# A minibinder against an actinomycete regulatory protein

The starting design, a minibinder of 81 residues, sat with three strands and a helix against its target, a regulatory protein from Actinomycetes (possibly a single domain of it). All structures here were computer models, and all effects on binding were predicted from them rather than measured.

Target sequence: MRLMIDTSQVSFTVSLDPQARMEHGDSRKQRTDRNTGFPLWSVQLVAMDADGAEVISVTTAGEQPPKVSAGQLVTPVDLQAIPWAQNGKNGVAFRAADLKPVPAGKSA

Starting binder: NWRVLLEIDIRIFQLGPDRFMVHFDGGRYILRGEQVRRLLAWARATAEEAARRNGARVVITVRKRGNRTRVVVRVEKRVNQ

Folding the sequences together gives this model.
């Protein structure tokens, strides 16, 4: 189950370069998207709004990592929250269809 | 005596007619009303499944105060006395 996040008043900055998302218990095997078979990538973002900042990790699927790097402002495409619960624990995972760099020189 | 097997704590702050700040699992994000309803339905369904699997009960607590709503969904099992 995936929840659509309203990002209209939030800015996102890459805090770590994209990383291959690996299978649990096997650091040599990258996880793939169940529907497409594409490799999964994890990108750490700082989400900033009027109430402050928060670090989130956003997963994307693609044959190559998103073309973004630390320090870049990005716009997530179709940012989704995925709640989960297992073994008495619960949490939220984040996914986006893509991460688009915001063009430089548009903000002063 | 009751043992808590699962607790889902959702805090909802209404920012506008169809705009909510939701705190869940130490994070926060903004959802429209339909997505908040979907999150709450997920929490209930998840707890009901866990309760069935463990022979436990679901307890749901809702507290509303102004623009704030807290929903706590618990799965609890009786411990023999």
């Amino acid at each position: 189950m995936r929840l659509m996040i309203d990002t209209s008043q939030v800015s996102f900055t890459v805090s770590l370069d994209p990383q291959a998302r690996m299978e649990h218990g096997d650091s040599r095997k990258q996880r793939t998207d169940r529907n497409t078979g594409f490799p999964l990538w994890s990108v750490q973002l700082v989400a900033m709004d009027a109430d402050g900042a928060e670090v989130i990790s956003v997963t994307t699927a693609g044959e190559q990592p998103p073309k973004v790097s630390a320090g870049q402002l990005v716009t997530p495409v179709d940012l989704q929250a995925i709640p989960w619960a297992q073994n008495g624990k619960n949490g939220v995972a984040f996914r986006a269809a893509d991460l688009k760099p915001v063009p430089a020189g548009k903000s002063a | 005596n009751w043992r808590v097997l699962l607790e889902i704590d959702i805090r909802i702050f209404q920012l506008g007619p169809d705009r909510f700040m939701v705190h869940f699992d130490g994070g926060r994000y903004i959802l429209r009303g339909e997505q908040v309803r979907r999150l709450l339905a997920w929490a209930r369904a998840t707890a009901e499944e866990a309760a069935r699997r463990n022979g436990a009960r679901v307890v749901i607590t809702v507290r509303k105060r102004g623009n704030r709503t807290r929903v706590v969904v618990r799965v609890e099992k009786r411990v023999n006395q």

The binder's third strand ran through the middle of the interface. Its R28 formed a salt bridge with target D49, its Y29 lay against target I5, A81, V92 and F94, and its I30 paired backbones with target D6. The helix brought Q35, R38, L39 and W42 against the target's N-terminal residues and its P83–A85 stretch. The first two strands and the loop residue D25 covered target G88–V92, while binder R19 paired with target D6.

Each candidate was made from, and compared with, the best design so far, called the reference.

## The third strand and the helix

Consider G27R/R28I, which was predicted to weaken binding greatly. Binder G27 had only grazed target E54, whereas R28 had paired with target D49 and hydrogen-bonded to the backbone of target G52. Isoleucine can do neither, a plausible cause, but the candidate could not be placed reliably and the substitutions were not separated.

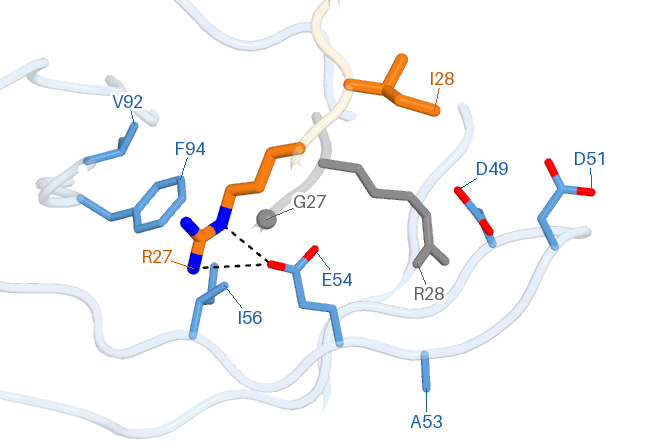
G27R/R28I near target D49, E54, V92 and F94, with old side chains in gray, new ones in orange and target residues in blue. Dashes in these pictures mark polar contacts in a single prediction; some don't hold up in repeat predictions, and the text doesn't count them.

R28Y/W42F against the reference gave a large predicted advantage to the reference. Tyrosine removed the charge facing target D49, and phenylalanine shrank a ring system that had rested on target M1, P83, W84 and A85. With no dependable model of the complex, either could have been responsible.

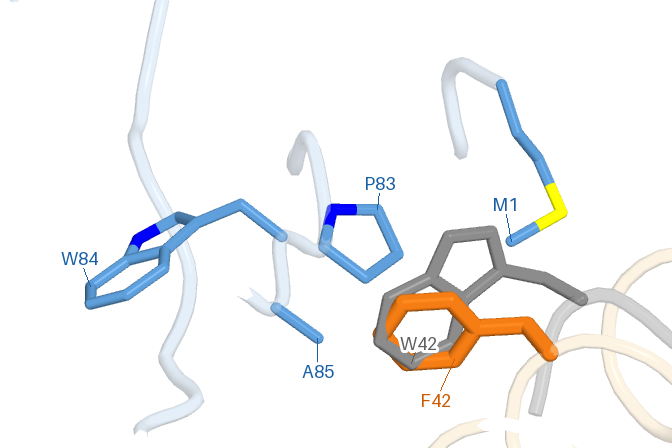
W42F beside target M1, P83, W84 and A85.

When W42F was applied alone, predicted binding fell steeply, again without a trustworthy pose. This substitution was therefore enough to do the damage. Presumably it takes the broad indole of tryptophan to reach from target M1 across to P83–A85.

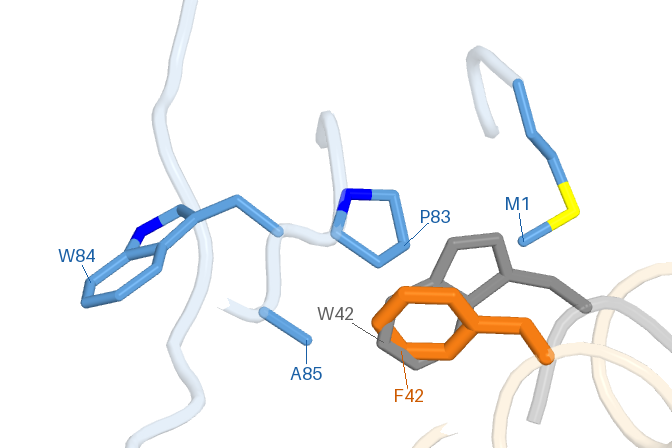
W42F with target M1 and the P83–A85 stretch.

Next came R19N/Q35V, which was computed to bind far worse and had no clear placement. Asparagine gave up the charge that had paired with target D6, and valine's side chain could not repeat glutamine's hydrogen bond to the backbone of target M4. The pair did not reveal which loss mattered more.

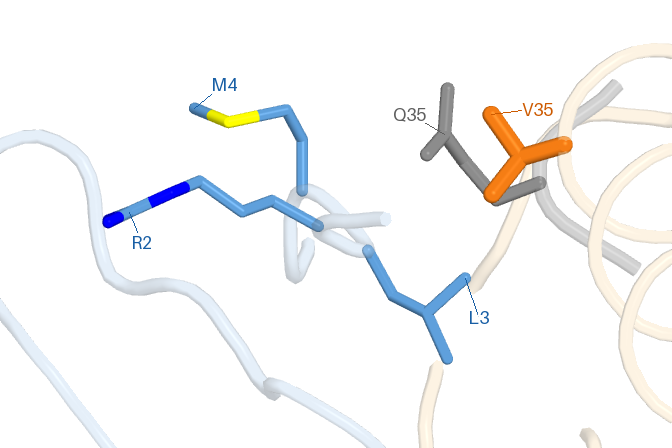
Q35V next to target R2, L3 and M4.

## Across the sheet to the loop

Between L6P and the reference, the prediction strongly favored the reference. Binder L6 had touched target G88, and its neighbor E7 had made a backbone hydrogen bond to target N90. No convincing complex emerged, but proline lacks an amide hydrogen and fits strands poorly, so it may have distorted this part of the first strand.

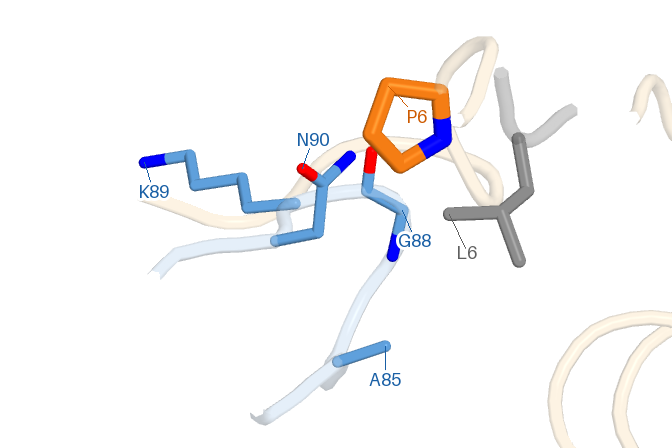
L6P, overlaid on the reference pose, near target A85, G88, K89 and N90.

With E7Q/L31W applied, expected binding dropped sharply and the binder's position became uncertain. Binder L31 had nestled against target L3 and I5, where tryptophan may have been too bulky. Glutamine could in principle have kept the backbone bond from position 7 to target N90, although its role was not tested separately.

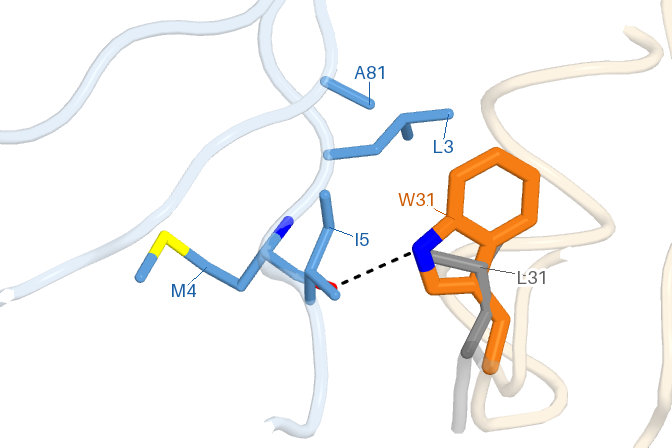
L31W among target L3, M4, I5 and A81.

Take R19H/R28K, which was predicted to make binding much worse. It replaced the arginines paired with target D6 and D49, and yielded no reliable pose. Histidine is mostly neutral, while lysine keeps the charge but lacks arginine's flat array of hydrogen-bond donors, so either might have been a poor stand-in.

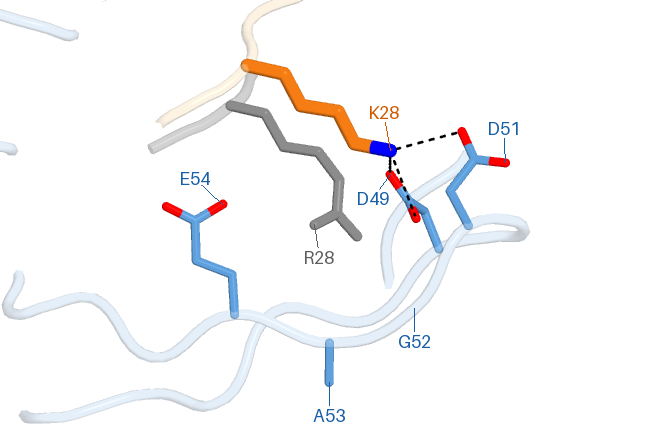
R28K facing target D49 and D51–E54.

D25A against the reference gave the candidate a large predicted advantage, and it became the new reference. This loop residue lay against target G91 both before and after, and binder L6 gained a contact with target A85. Such a modest change hardly explains the size of the effect. One possibility is that alanine avoided the cost of partly burying a carboxylate that had no charged partner.

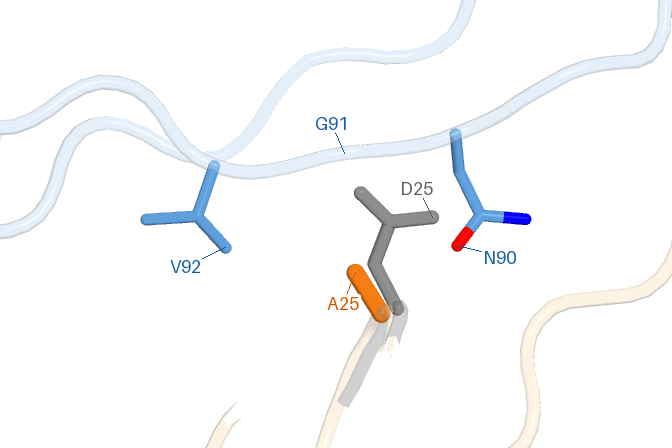
D25A beside target N90, G91 and V92.

## Around target L3 and P83

When L39R was added to the D25A design, computed binding went down steeply. Binder L39 had sat against target L3 and P83, a nonpolar patch that probably offered a charged group no compensation. The candidate could not be positioned well enough to check.

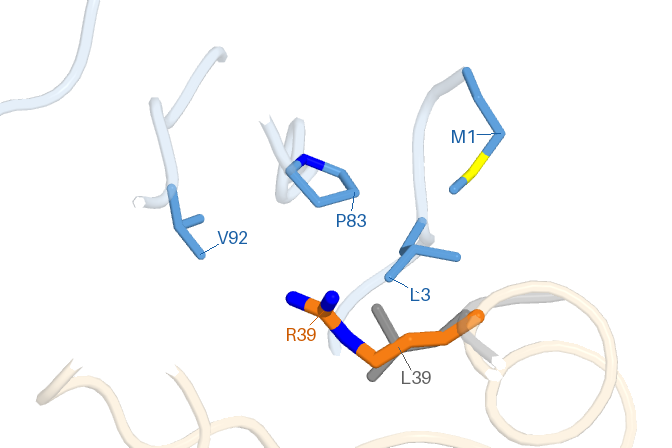
L39R, overlaid on the reference pose, near target M1, L3, P83 and V92.

Consider A25G/L39S, which was expected to weaken binding severely. Glycine only brushed target N90 and G91, where alanine had rested on G91. Serine skimmed target M1 and L3, where leucine had fitted against L3 and P83. Both substitutions removed nonpolar surface, and both may have contributed.

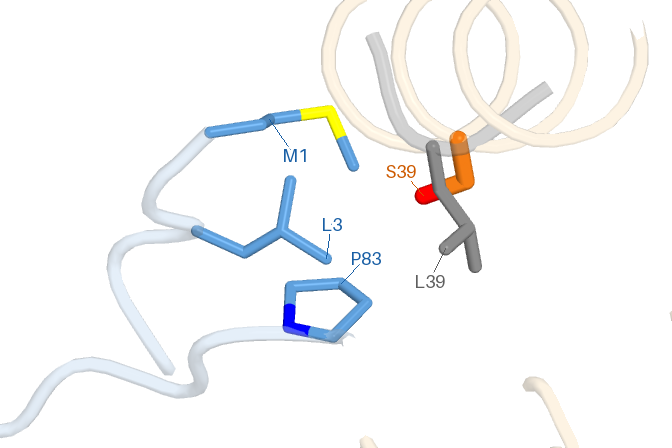
L39S with target M1, L3 and P83.

Set against the reference, F24Y/L39I came out behind in predicted binding. Binder Y24 kept phenylalanine's contacts and added hydrogen bonds to target N90 and the backbone of target W84, while binder I8 and A25 also gained contacts. However, I39 touched target M1 and L3 instead of L3 and P83, and binder R28 lost its bond to target G52. The losses apparently outweighed the gains.

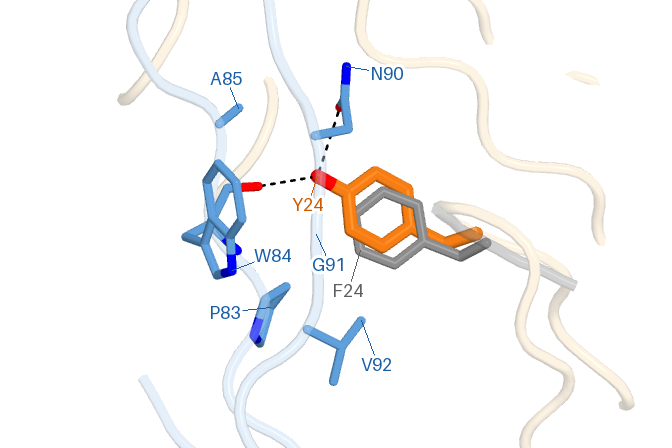
F24Y between target P83–A85 and N90–V92.

## The acidic patch and its surroundings

When R28K/W42L was applied, predicted binding fell a long way, leaving no credible pose. Lysine altered the group that had engaged target D49 and G52, and leucine offered much less surface to target M1 and P83–A85. Given W42F, losing the tryptophan might have sufficed, so the cost of lysine remained unknown.

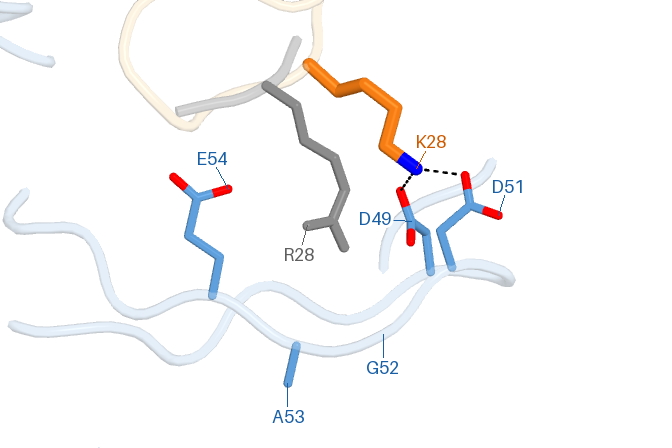
R28K alongside target D49, D51, G52, A53 and E54.

Next was F13R/R19S, which was predicted to improve binding and was carried forward with D25A. Binder F13 had made no lasting contact, but R13 formed a salt bridge with target D51. Binder R19 had by then been only grazing target D6 and Q9, so little seemed lost when serine withdrew from them. Elsewhere, binder Y29 regained contact with target I5, and binder L6 left target A85. The new salt bridge was the likeliest source of the gain, though it was not isolated.

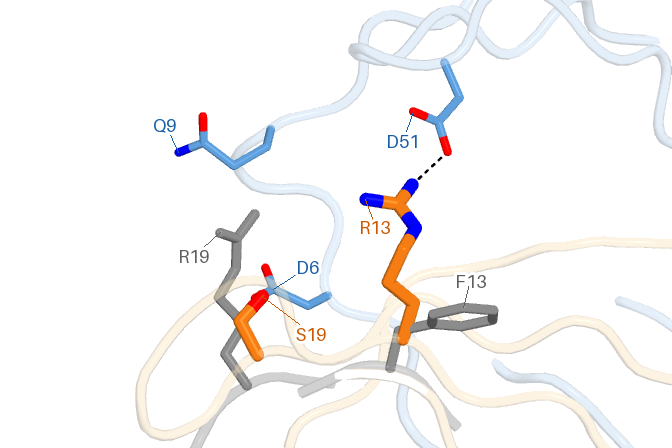
F13R/R19S with target D6, Q9 and D51.

G27K/Y29F against this reference gave the predicted advantage to the candidate, which replaced it. Where glycine had hardly reached target E54, lysine lay along target E54, V92 and F94 and hydrogen-bonded to the backbone of V55. Its long aliphatic stem and charged tip seemed suited to that mixed surface. Binder F29 kept tyrosine's contacts with target I5, V92 and F94 and added A81, while binder F24 picked up target G91. Either substitution, or both, could have helped.

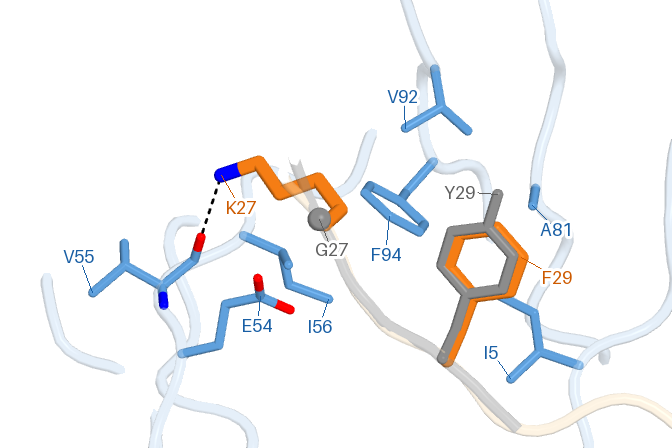
G27K/Y29F against target I5, E54, V55, A81, V92 and F94.

## The target backbone at M4 and W84

With Q35D/A45S applied, predicted binding stayed about level, and the reference was kept. Aspartate preserved the hydrogen bond to the backbone of target M4, while its packing shifted from M4 to L3. Binder position 45 had no stable target contact in either form. Keeping that bond may explain why this pair was tolerated when the one containing Q35V was not.

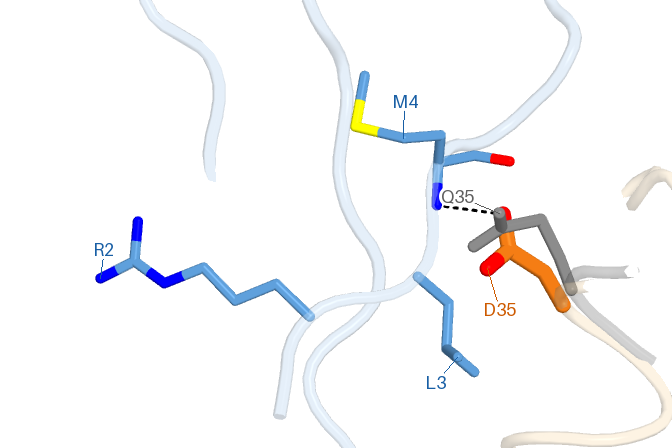
Q35D beside target R2, L3 and M4.

Consider F24Y alone, which left computed binding essentially unchanged and was not retained. Tyrosine stayed on target P83 and V92, traded G91 for N90, and hydrogen-bonded to the backbone of target W84. Binder L6 and I8 gained contact with target A85, and binder A25 with target N90. The new bond may merely have repaid the cost of stripping water from the hydroxyl. The tie also pointed to L39I as the liability in F24Y/L39I, although the reference had changed in between.

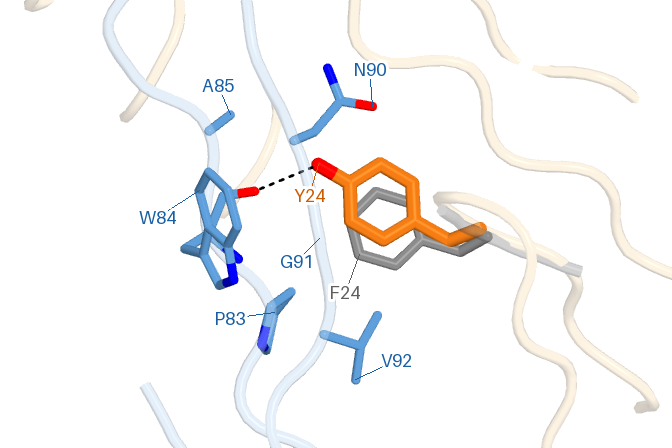
F24Y near target P83, W84, A85, N90, G91 and V92.

## The interface as a whole

The best design carried F13R/R19S/D25A/G27K/Y29F. It was predicted to bind far better than the start, and its interface was modelled with confidence.

Final binder: NWRVLLEIDIRIRQLGPDSFMVHFAGKRFILRGEQVRRLLAWARATAEEAARRNGARVVITVRKRGNRTRVVVRVEKRVNQ

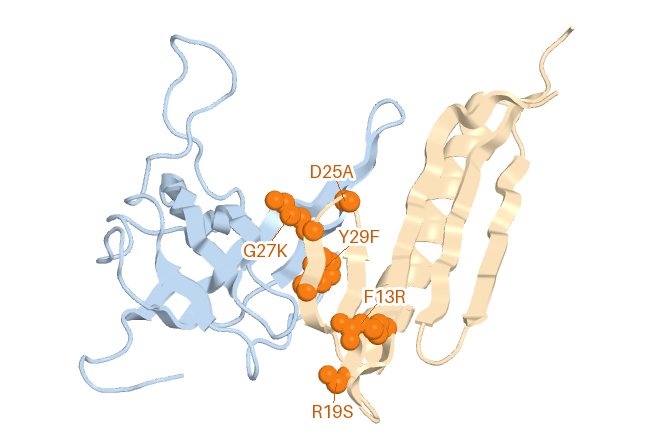
The final complex, with the target in pale blue, the binder in pale orange and side chains that differ from the start as orange spheres.

The predictions favored a binder whose helix covered target M1, L3 and P83–A85 with tryptophan at position 42 and leucine at 39. They favored a third strand that paired with target D6 through I30 and laid nonpolar F29 and L31 around target I5. Near target D49, D51 and E54, the preferred design offered long basic side chains: R13, K27 and R28. Every candidate lacking R28 fared much worse, although each carried another substitution too.

Against target G91, small, uncharged alanine was strongly preferred to aspartate at binder position 25. Position 24 accepted phenylalanine or tyrosine, and position 35 accepted glutamine or aspartate, both able to bond to the backbone of target M4. The clearest things to avoid in the binder were proline at 6, an acid at 25, arginine at 39 and a smaller ring at 42.